User: How does a nanobody grip a site made mostly of loops, where prolines and exposed backbone lie among polar and charged side chains? The target is a Streptomyces beta/gamma crystallin 'Greek key' domain-containing protein.

Target: MRIRRTLRTAITSTVMTGVFVLGTGVASASSFLSWEGPQNTGRAKEVFACGCNNIDPNFRAAYRFKHTGQDATMYNQDNCQGQSHFTFHGSQESRDPFGWRSVFFHC

Starting nanobody: QLQLVESGGGLVQAGGSMRLSCAASGSGSLKPMGWHRQAPGKQRELVAAIIGDSTPYDDSVKGRFTISRDNTKNTVYLQMNSLKVEDTAVYYCARYEGPPGYRTYWGQGTQVTVSS

Backbone model:
């Protein structure tokens, strides 16, 4: 009984003040959380839809990638355009700003 | 109660320099702070942040902008050199809270206009 893992959308809505958009596609088990402030401070946004997700430019001061199923590929352009920059194969976080503009979850 | 007041904005020619200031009132002067900017029709975006000795920058401003802090005045500065027209925006000072609240406090914003 592991099919009920779609509730990540509710957590995103609860954690992020002023951000409300929930994906309509299939959700990955992995997720990418990003913050307005360095060292995981300020408000945060989470993305987890399979395929490409754009990262809000205001939320690039810290990140946490949780790997619970899917790898994620990071891009320096919106819409997962151009050459990929880096692929996560495991959970990782950074307290420092990053330049990625989009993330592709490999479902 | 915390208030953040930006100053130093205005009109400048491309290639010029400008220094923004953000005075913080209230307690917590050592909290993480940063600068964001919002150009017309665009989302607000991170420009630079300062926490302890770390001063990360957005790639678009690296080498041109410098963030610094004067803890005796509770003031954070953004020195902007080699300004480009695309730097035109309203610049907002921010202070970030960690857990459990995870709140951002914003200033009113100061307009920076870079003319060609």
């Amino acid at each position: 009984m592991r099919i009920r893992r779609t509730l990540r959308t509710a957590i995103t809505s609860t954690v992020m003040t002023g951000v409300f958009v929930l994906g309509t596609g299939v959700a990955s088990a992995s997720s990418f959380l990003s913050w307005e402030g360095p060292q995981n401070t300020g408000r945060a946004k989470e993305v987890f839809a399979c395929g490409c997700n754009n990262i809000d430019p205001n939320f690039r001061a810290a990140y946490r990638f949780k790997h619970t199923g899917q790898d994620a590929t990071m891009y320096n352009q919106d819409n997962c355009q151009g050459q990929s920059h880096f692929t996560f194969h495991g959970s990782q976080e950074s307290r420092d700003p990053f330049g990625w503009r989009s993330v592709f979850f490999h479902c | 109660q915390l208030q953040l007041v930006e100053s130093g904005g205005g009109l400048v020619q491309a290639g010029g320099s400008m220094r923004l200031s953000c005075a913080a009132s209230g307690s917590g002067s050592l909290k993480p702070m940063g600068w964001h900017r919002q150009a017309p029709g665009k989302q607000r975006e991170l420009v630079a942040a300062i926490i302890g000795d770390s001063t990360p920058y957005d790639d678009s401003v690296k080498g041109r902008f410098t963030i610094s802090r004067d803890n005796t005045k509770n003031t954070v500065y953004l020195q902007m050199n080699s300004l480009k027209v695309e730097d035109t925006a309203v610049y907002y000072c921010a202070r970030y809270e960690g857990p459990p609240g995870y709140r951002t406090y914003w200033g009113q914003g100061t307009q920076v206009t870079v003319s060609s």

Advisor: It can cover the proline rings and supply hydrogen-bond partners, here through its framework and all three CDR loops. Every structure and outcome is computed, with effects judged by a prediction model's rating of the interface and nothing measured in a lab. Numbering is sequential along each chain, not an antibody scheme, and residues are the binder's unless marked as the target's.

User: What comes of leucine in place of Ala49 and asparagine in place of Ile51?

Advisor: Both original CDR2 residues touch target Pro38, and Ile51 also meets target Gln39. The mutant is predicted to bind more tightly and becomes the incumbent, the design that subsequent replacements build on. Both keep target Pro38, while Leu49 adds target Ala61 and Pro97, the latter lost by Leu46. Wider nonpolar coverage may help, but neither replacement is isolated.

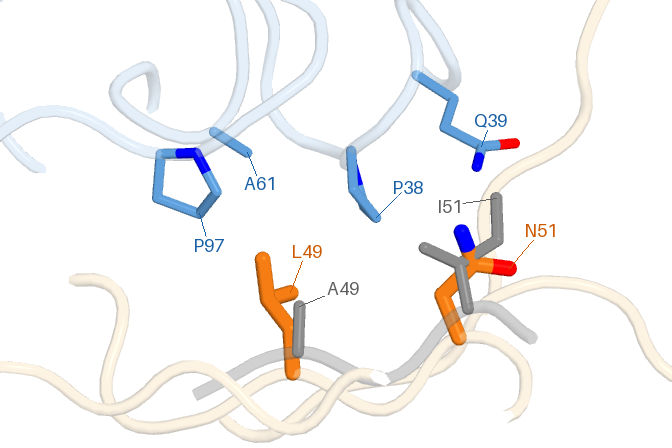
Leu49 and Asn51 with target Pro38, Gln39, Ala61 and Pro97; old side chains are gray, new ones orange and target residues blue. Here and below, any dashes link polar atoms that lie close in one sampled model; only those that persist from model to model count as bonds in the text.

User: And tyrosine in place of Gly98?

Advisor: This CDR3 glycine only grazes target Thr41. The mutant is inferior by the score. It docks differently, with Tyr98 hydrogen-bonding to target Asn76 and lying against target His85, Phe98, Gly99 and Trp100. The ring may suit the original arrangement poorly.

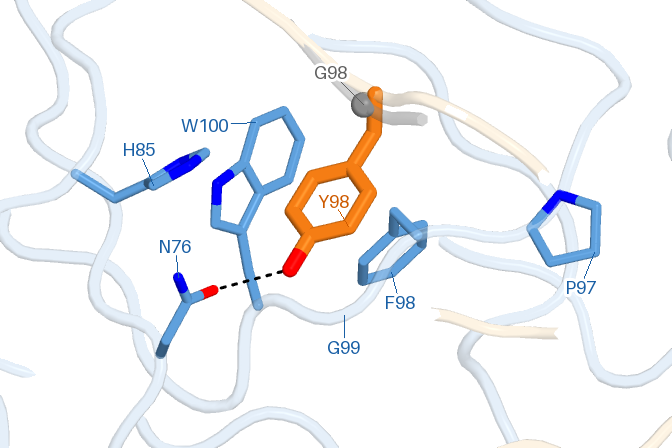
Tyr98 with target Asn76, His85, Phe98 and Trp100, the old binder overlaid on the mutant's pose.

User: Isoleucine in place of Gly98?

Advisor: The glycine again offers just its faint touch on target Thr41. Predicted binding is far weaker, with no reliable docking. A branched side chain may restrict a loop that needs glycine's flexibility.

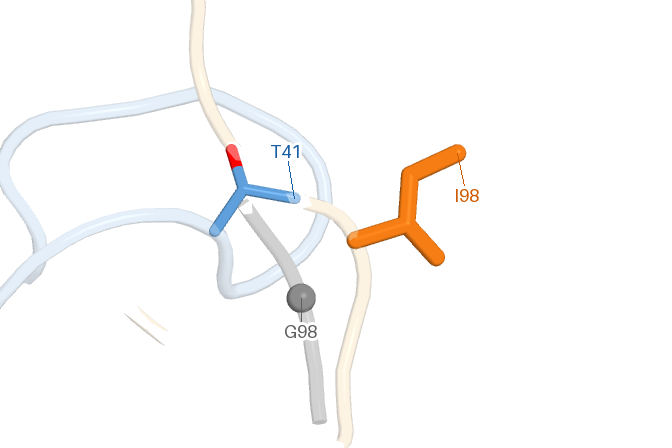
Isoleucine at binder position 98 with target Thr41.

User: What about valine in place of Pro32?

Advisor: Pro32, in CDR1, rests against target Pro38. This mutant is far inferior by the score and cannot be placed with confidence. Valine is also nonpolar, so proline's ring shape or rigidity probably matters.

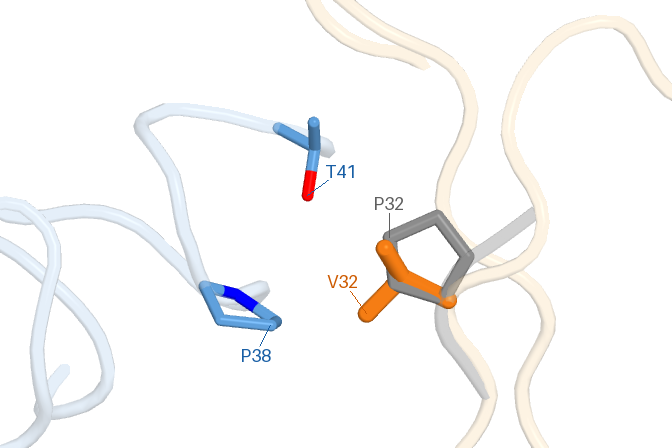
Val32, overlaid on the incumbent's pose, with target Pro38 and Thr41.

User: Tryptophan in place of Tyr96?

Advisor: Tyr96, in CDR3, lies across target Glu36, Gly37, Pro38, Thr41 and Gly42. The mutant is predicted to bind far more weakly. No dependable pose emerges, suggesting that this target loop accommodates tyrosine better than a larger aromatic.

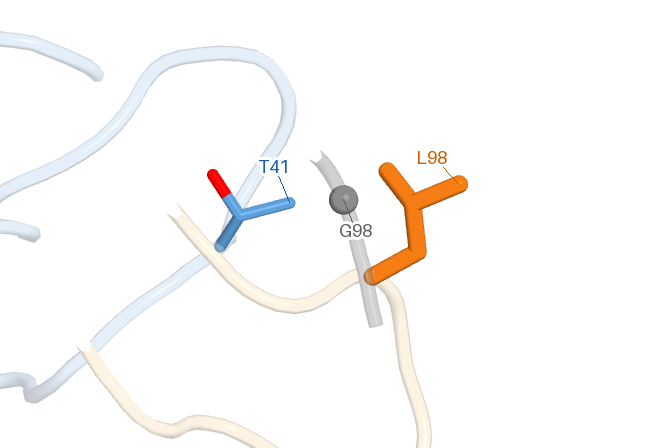
Leucine at binder position 98 with target Thr41.

User: Before tryptophan in place of Tyr96 comes leucine in place of Gly98. How do the two compare?

Advisor: Gly98 only brushes target Thr41, against Tyr96's broad contact, yet the leucine mutant is also far inferior by the score. Like the tryptophan mutant, it has no trustworthy placement. Leucine branches farther from the backbone than isoleucine, so the branch point seems not to be the issue.

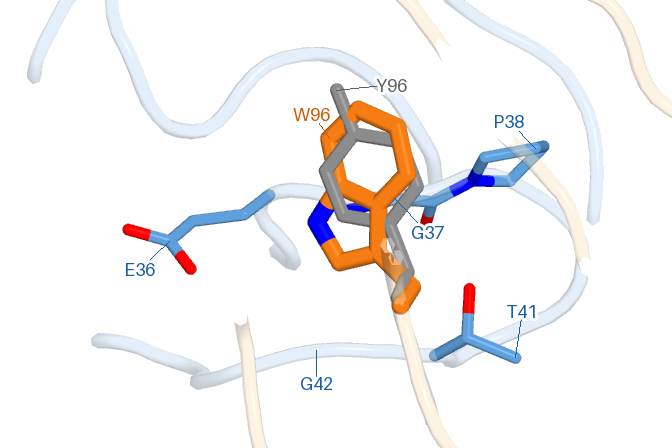
Trp96, overlaid on the incumbent's pose, with target Glu36, Pro38 and Thr41.

User: Glutamate in place of Gly98?

Advisor: Glycine's contact with target Thr41 is marginal, but modelled binding becomes much weaker. Glu98 hardly reaches that threonine either. Tyr102 loses its contact with target Asn40 and its backbone bond to target Arg43, and Gln43 loses its hydrogen bond to target Asp56, suggesting a disturbance that spreads.

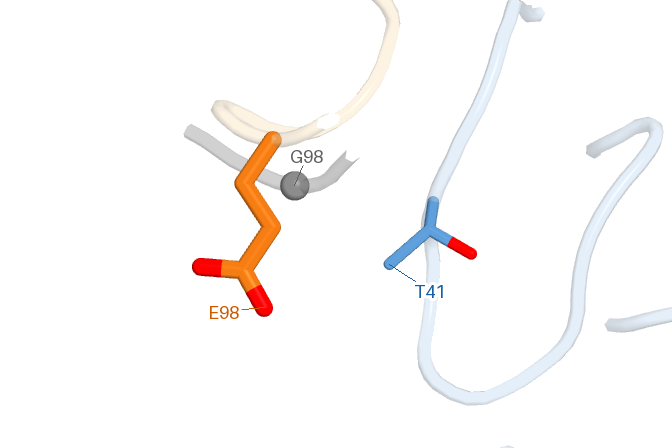
Glutamate at binder position 98 with target Thr41.

User: Leucine in place of Tyr96, with tyrosine in place of Glu97?

Advisor: Tyr96 covers the loop around target Pro38, while Glu97 pairs backbone to backbone with target Gly42. The score puts this mutant far below the incumbent. Its docking is uncertain, and either lost aromatic packing or a displaced backbone could be responsible.

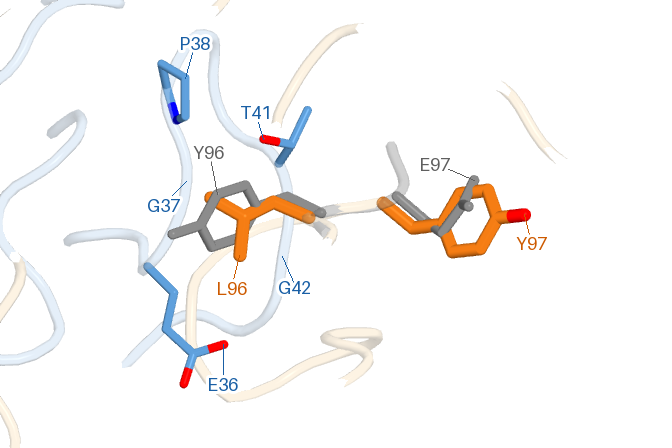
Leu96 and Tyr97, overlaid on the incumbent's pose, with target Pro38 and Gly42.

User: Leucine in place of Gly98, with glutamate in place of Tyr102?

Advisor: Gly98 skims target Thr41; Tyr102, also in CDR3, touches target Asn40 and shares a backbone bond with target Arg43. Much weaker binding is predicted. Leu98 now rests on target Thr41, but Glu102 only grazes target Gly42 and Arg43. Leucine alone is already costly, so glutamate's share is unclear.

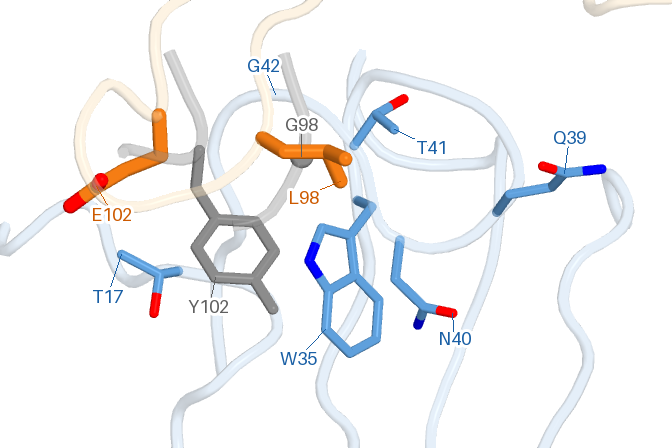
Leu98 and Glu102 with target Gln39, Asn40, Thr41 and Gly42.

User: Lysine in place of Tyr96, with valine in place of Tyr102?

Advisor: Both tyrosines contact the target stretch from Glu36 to Arg43. The mutant is far inferior by the score, with no credible pose. Removing both rings plausibly strips away too much packing surface.

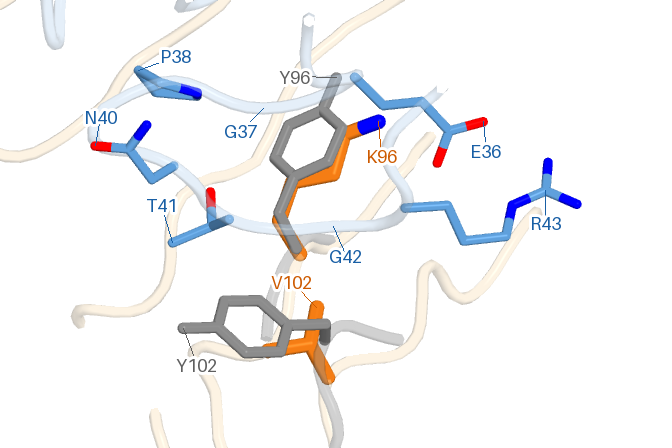
Lys96 and Val102, overlaid on the incumbent's pose, with target Pro38, Asn40 and Arg43.

User: Serine in place of both Glu97 and Thr104?

Advisor: Glu97 bonds to target Gly42, and CDR3's Thr104 hydrogen-bonds to target Glu36 and the backbone of target Arg43. Binding is expected to be far weaker. The docking is unresolved; serine could in principle make these bonds, so the loop's shape may be what suffers.

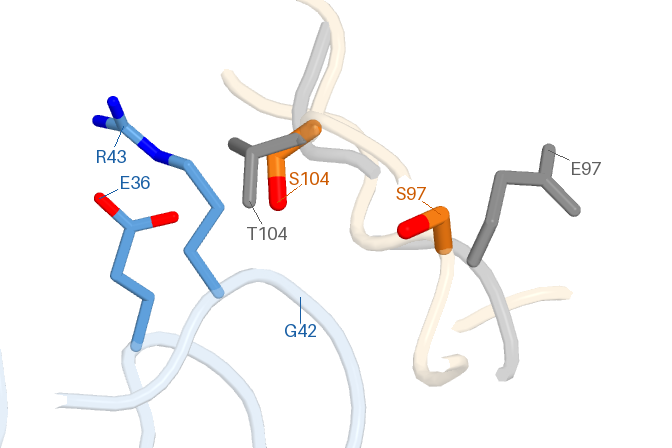
Ser97 and Ser104, overlaid on the incumbent's pose, with target Glu36, Gly42 and Arg43.

User: Arginine in place of Gly98?

Advisor: Giving up the glycine beside target Thr41 again leaves a mutant far inferior by the score. It has no reliable pose. With both charges and nonpolar residues faring poorly, space or backbone freedom seems the likelier constraint.

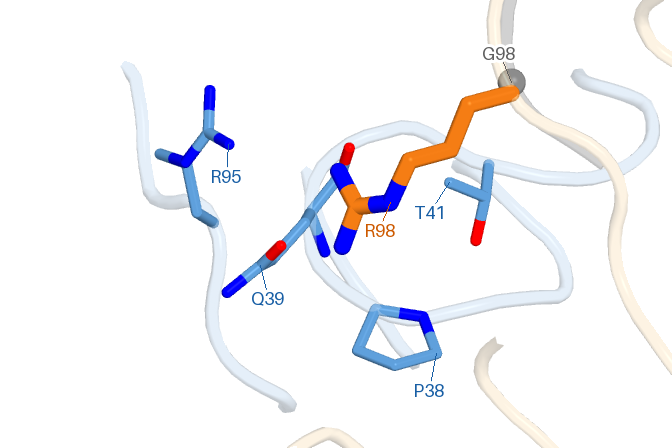
Arg98, overlaid on the incumbent's pose, with target Pro38, Gln39, Thr41 and Arg95.

User: Proline in place of Glu97?

Advisor: Glu97 holds target Gly42 through its backbone. The mutant is predicted to bind far more weakly. It docks differently, and the new proline makes no lasting contact. Proline lacks an amide hydrogen and constrains the chain, which probably disrupts that pairing.

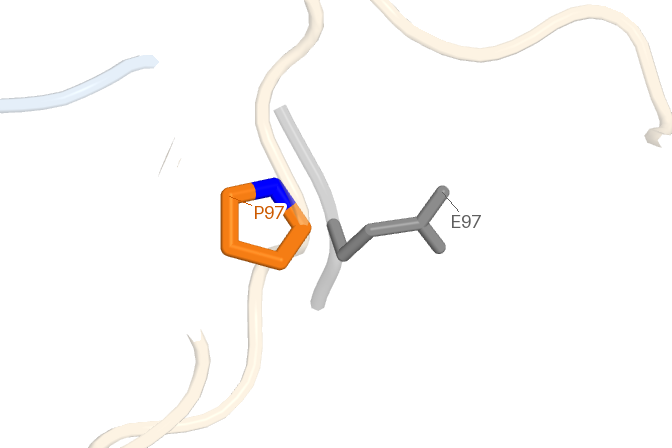
Proline at binder position 97, the old binder overlaid on the mutant's pose.

User: Tryptophan in place of Leu49, with serine in place of Tyr96?

Advisor: Leu49 touches target Pro38, Ala61 and Pro97, and Tyr96 shares target Pro38. By the score, the mutant is far inferior. No convincing pose appears; crowding at 49, the missing ring at 96, or both may be the cause.

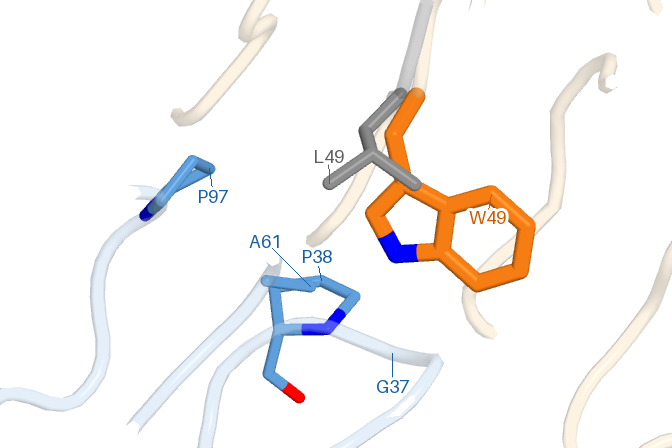
Trp49, overlaid on the incumbent's pose, with target Pro38, Ala61 and Pro97.

User: Tyrosine in place of Leu49, with alanine in place of Tyr102?

Advisor: Leu49 covers that same nonpolar patch, and Tyr102 meets target Asn40 and Arg43. Computed binding is much weaker. In an altered pose, Tyr49 lies on target Glu36, Gly37, Pro38 and Ala61, while Ala102 skims target Pro97, Phe98 and Gly99. Bulk at 49 may drive the shift, though the effects are not separated.

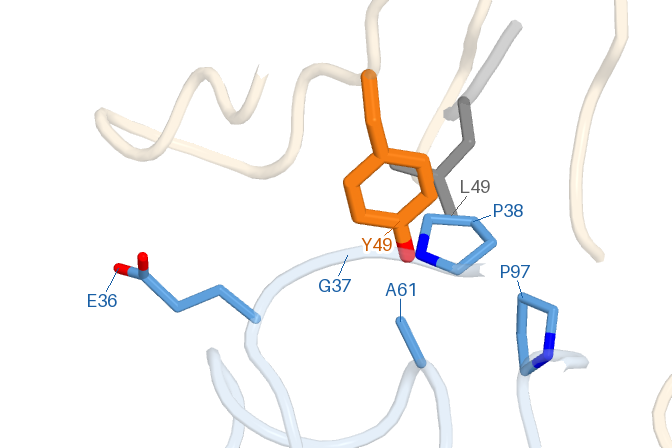
Tyr49 with target Glu36, Gly37, Pro38, Ala61 and Pro97.

User: Alanine in place of Leu49, with tyrosine in place of Pro56?

Advisor: Pro56, in CDR2, touches target Pro97, as does Leu49. This mutant is predicted to bind more tightly and becomes the incumbent. Ala49 keeps only target Pro38, Tyr56 rests on target Pro97, and His36 gains packing against target Asn58. Tyr102's contacts with target Asn40 and Arg43 disappear, as does Gln43's bond to target Asp56. An aromatic face against proline may outweigh those losses, but the credit belongs to the pair.

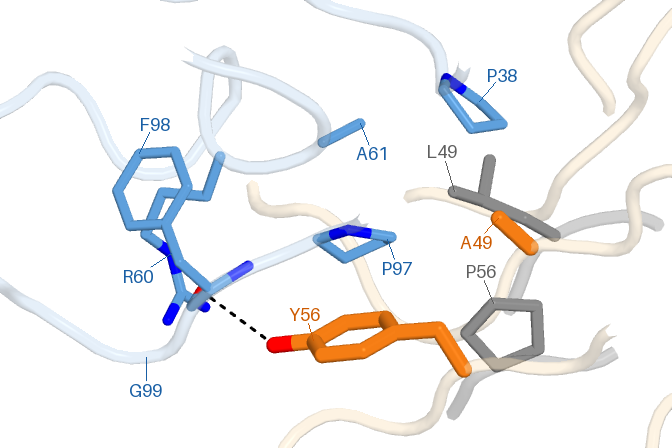
Ala49 and Tyr56 with target Pro38, Arg60, Pro97 and Phe98.

User: Aspartate in place of Gly101?

Advisor: This CDR3 glycine has no persistent target contact. The mutant is superior by the score and is carried forward. Asp101 has no such contact either, so contacts do not explain the gain.

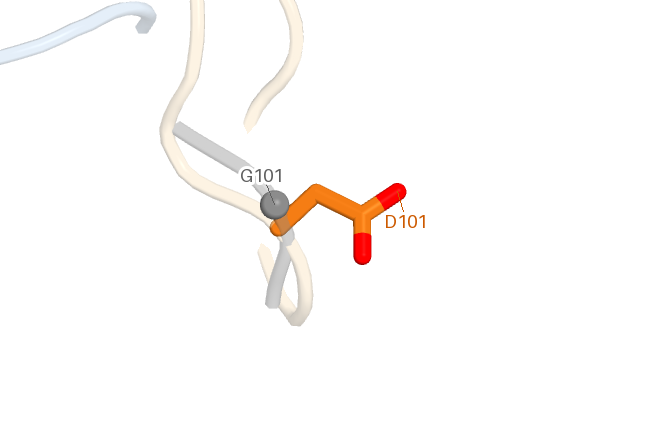
Aspartate at binder position 101.

User: Tyrosine in place of Gly98, with serine in place of Thr104?

Advisor: Gly98 grazes target Thr41, and Thr104 hydrogen-bonds to target Glu36. Far weaker binding is predicted. Ser104 keeps that bond, Tyr98 bonds to target Gln39 and lies on target Thr41, and Tyr56 gains target Asp96. However, Tyr56 loses a hydrogen bond to the backbone of target Phe98, and Asp58 loses a salt bridge with target Arg60. The local gains seem to come at CDR2's expense.

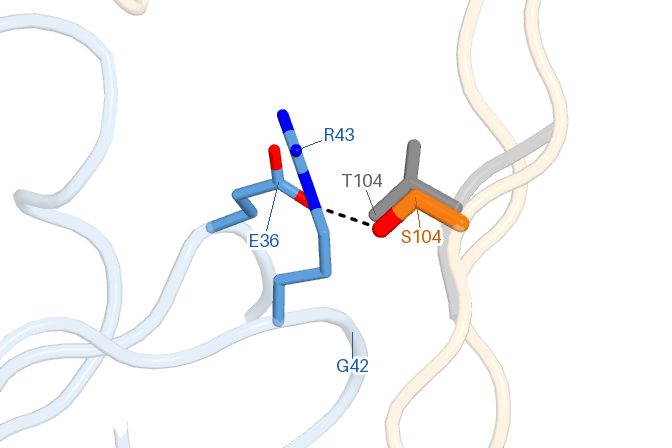
Ser104 with target Glu36, Gly42 and Arg43.

User: Which design ranks highest overall?

Advisor: The one carrying Asn51, Tyr56 and Asp101, with alanine back at 49. It is far superior to the start by the score, and its interface is confidently predicted.

Its sequence: QLQLVESGGGLVQAGGSMRLSCAASGSGSLKPMGWHRQAPGKQRELVAAINGDSTYYDDSVKGRFTISRDNTKNTVYLQMNSLKVEDTAVYYCARYEGPPDYRTYWGQGTQVTVSS

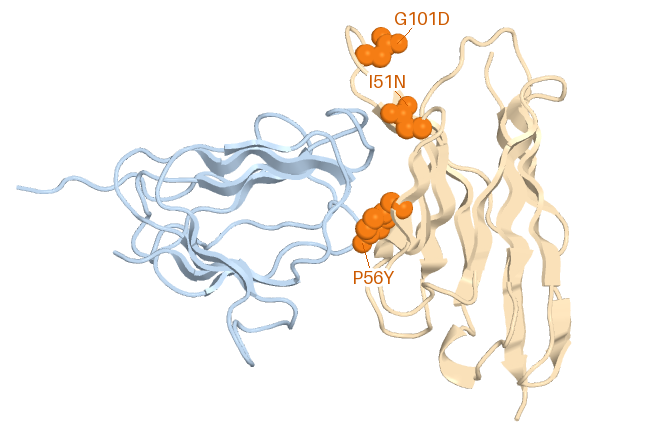
The whole final complex, target pale blue and binder pale orange, with side chains that differ from the start as orange spheres.

User: What does this target want from a binder?

Advisor: The predictions favor covering its prolines: Pro32, Ala49 and Tyr96 around target Pro38, and Tyr56 on target Pro97. Polar links surround that packing, from Glu97's backbone to target Gly42, Thr104's hydroxyl to target Glu36, and Asp58's carboxylate to target Arg60. Framework residues His36 and Gln43 through Leu46 hold target Pro57 and Asn58.

They also favor glycine at 98 and aspartate at 101, despite little or no contact, and accept asparagine at 51. They disfavor bulky side chains at 98, proline at 97, valine at 32 and tryptophan at 96. On the less direct evidence of paired replacements, they also argue against nonaromatic residues at 96 and large aromatics at 49.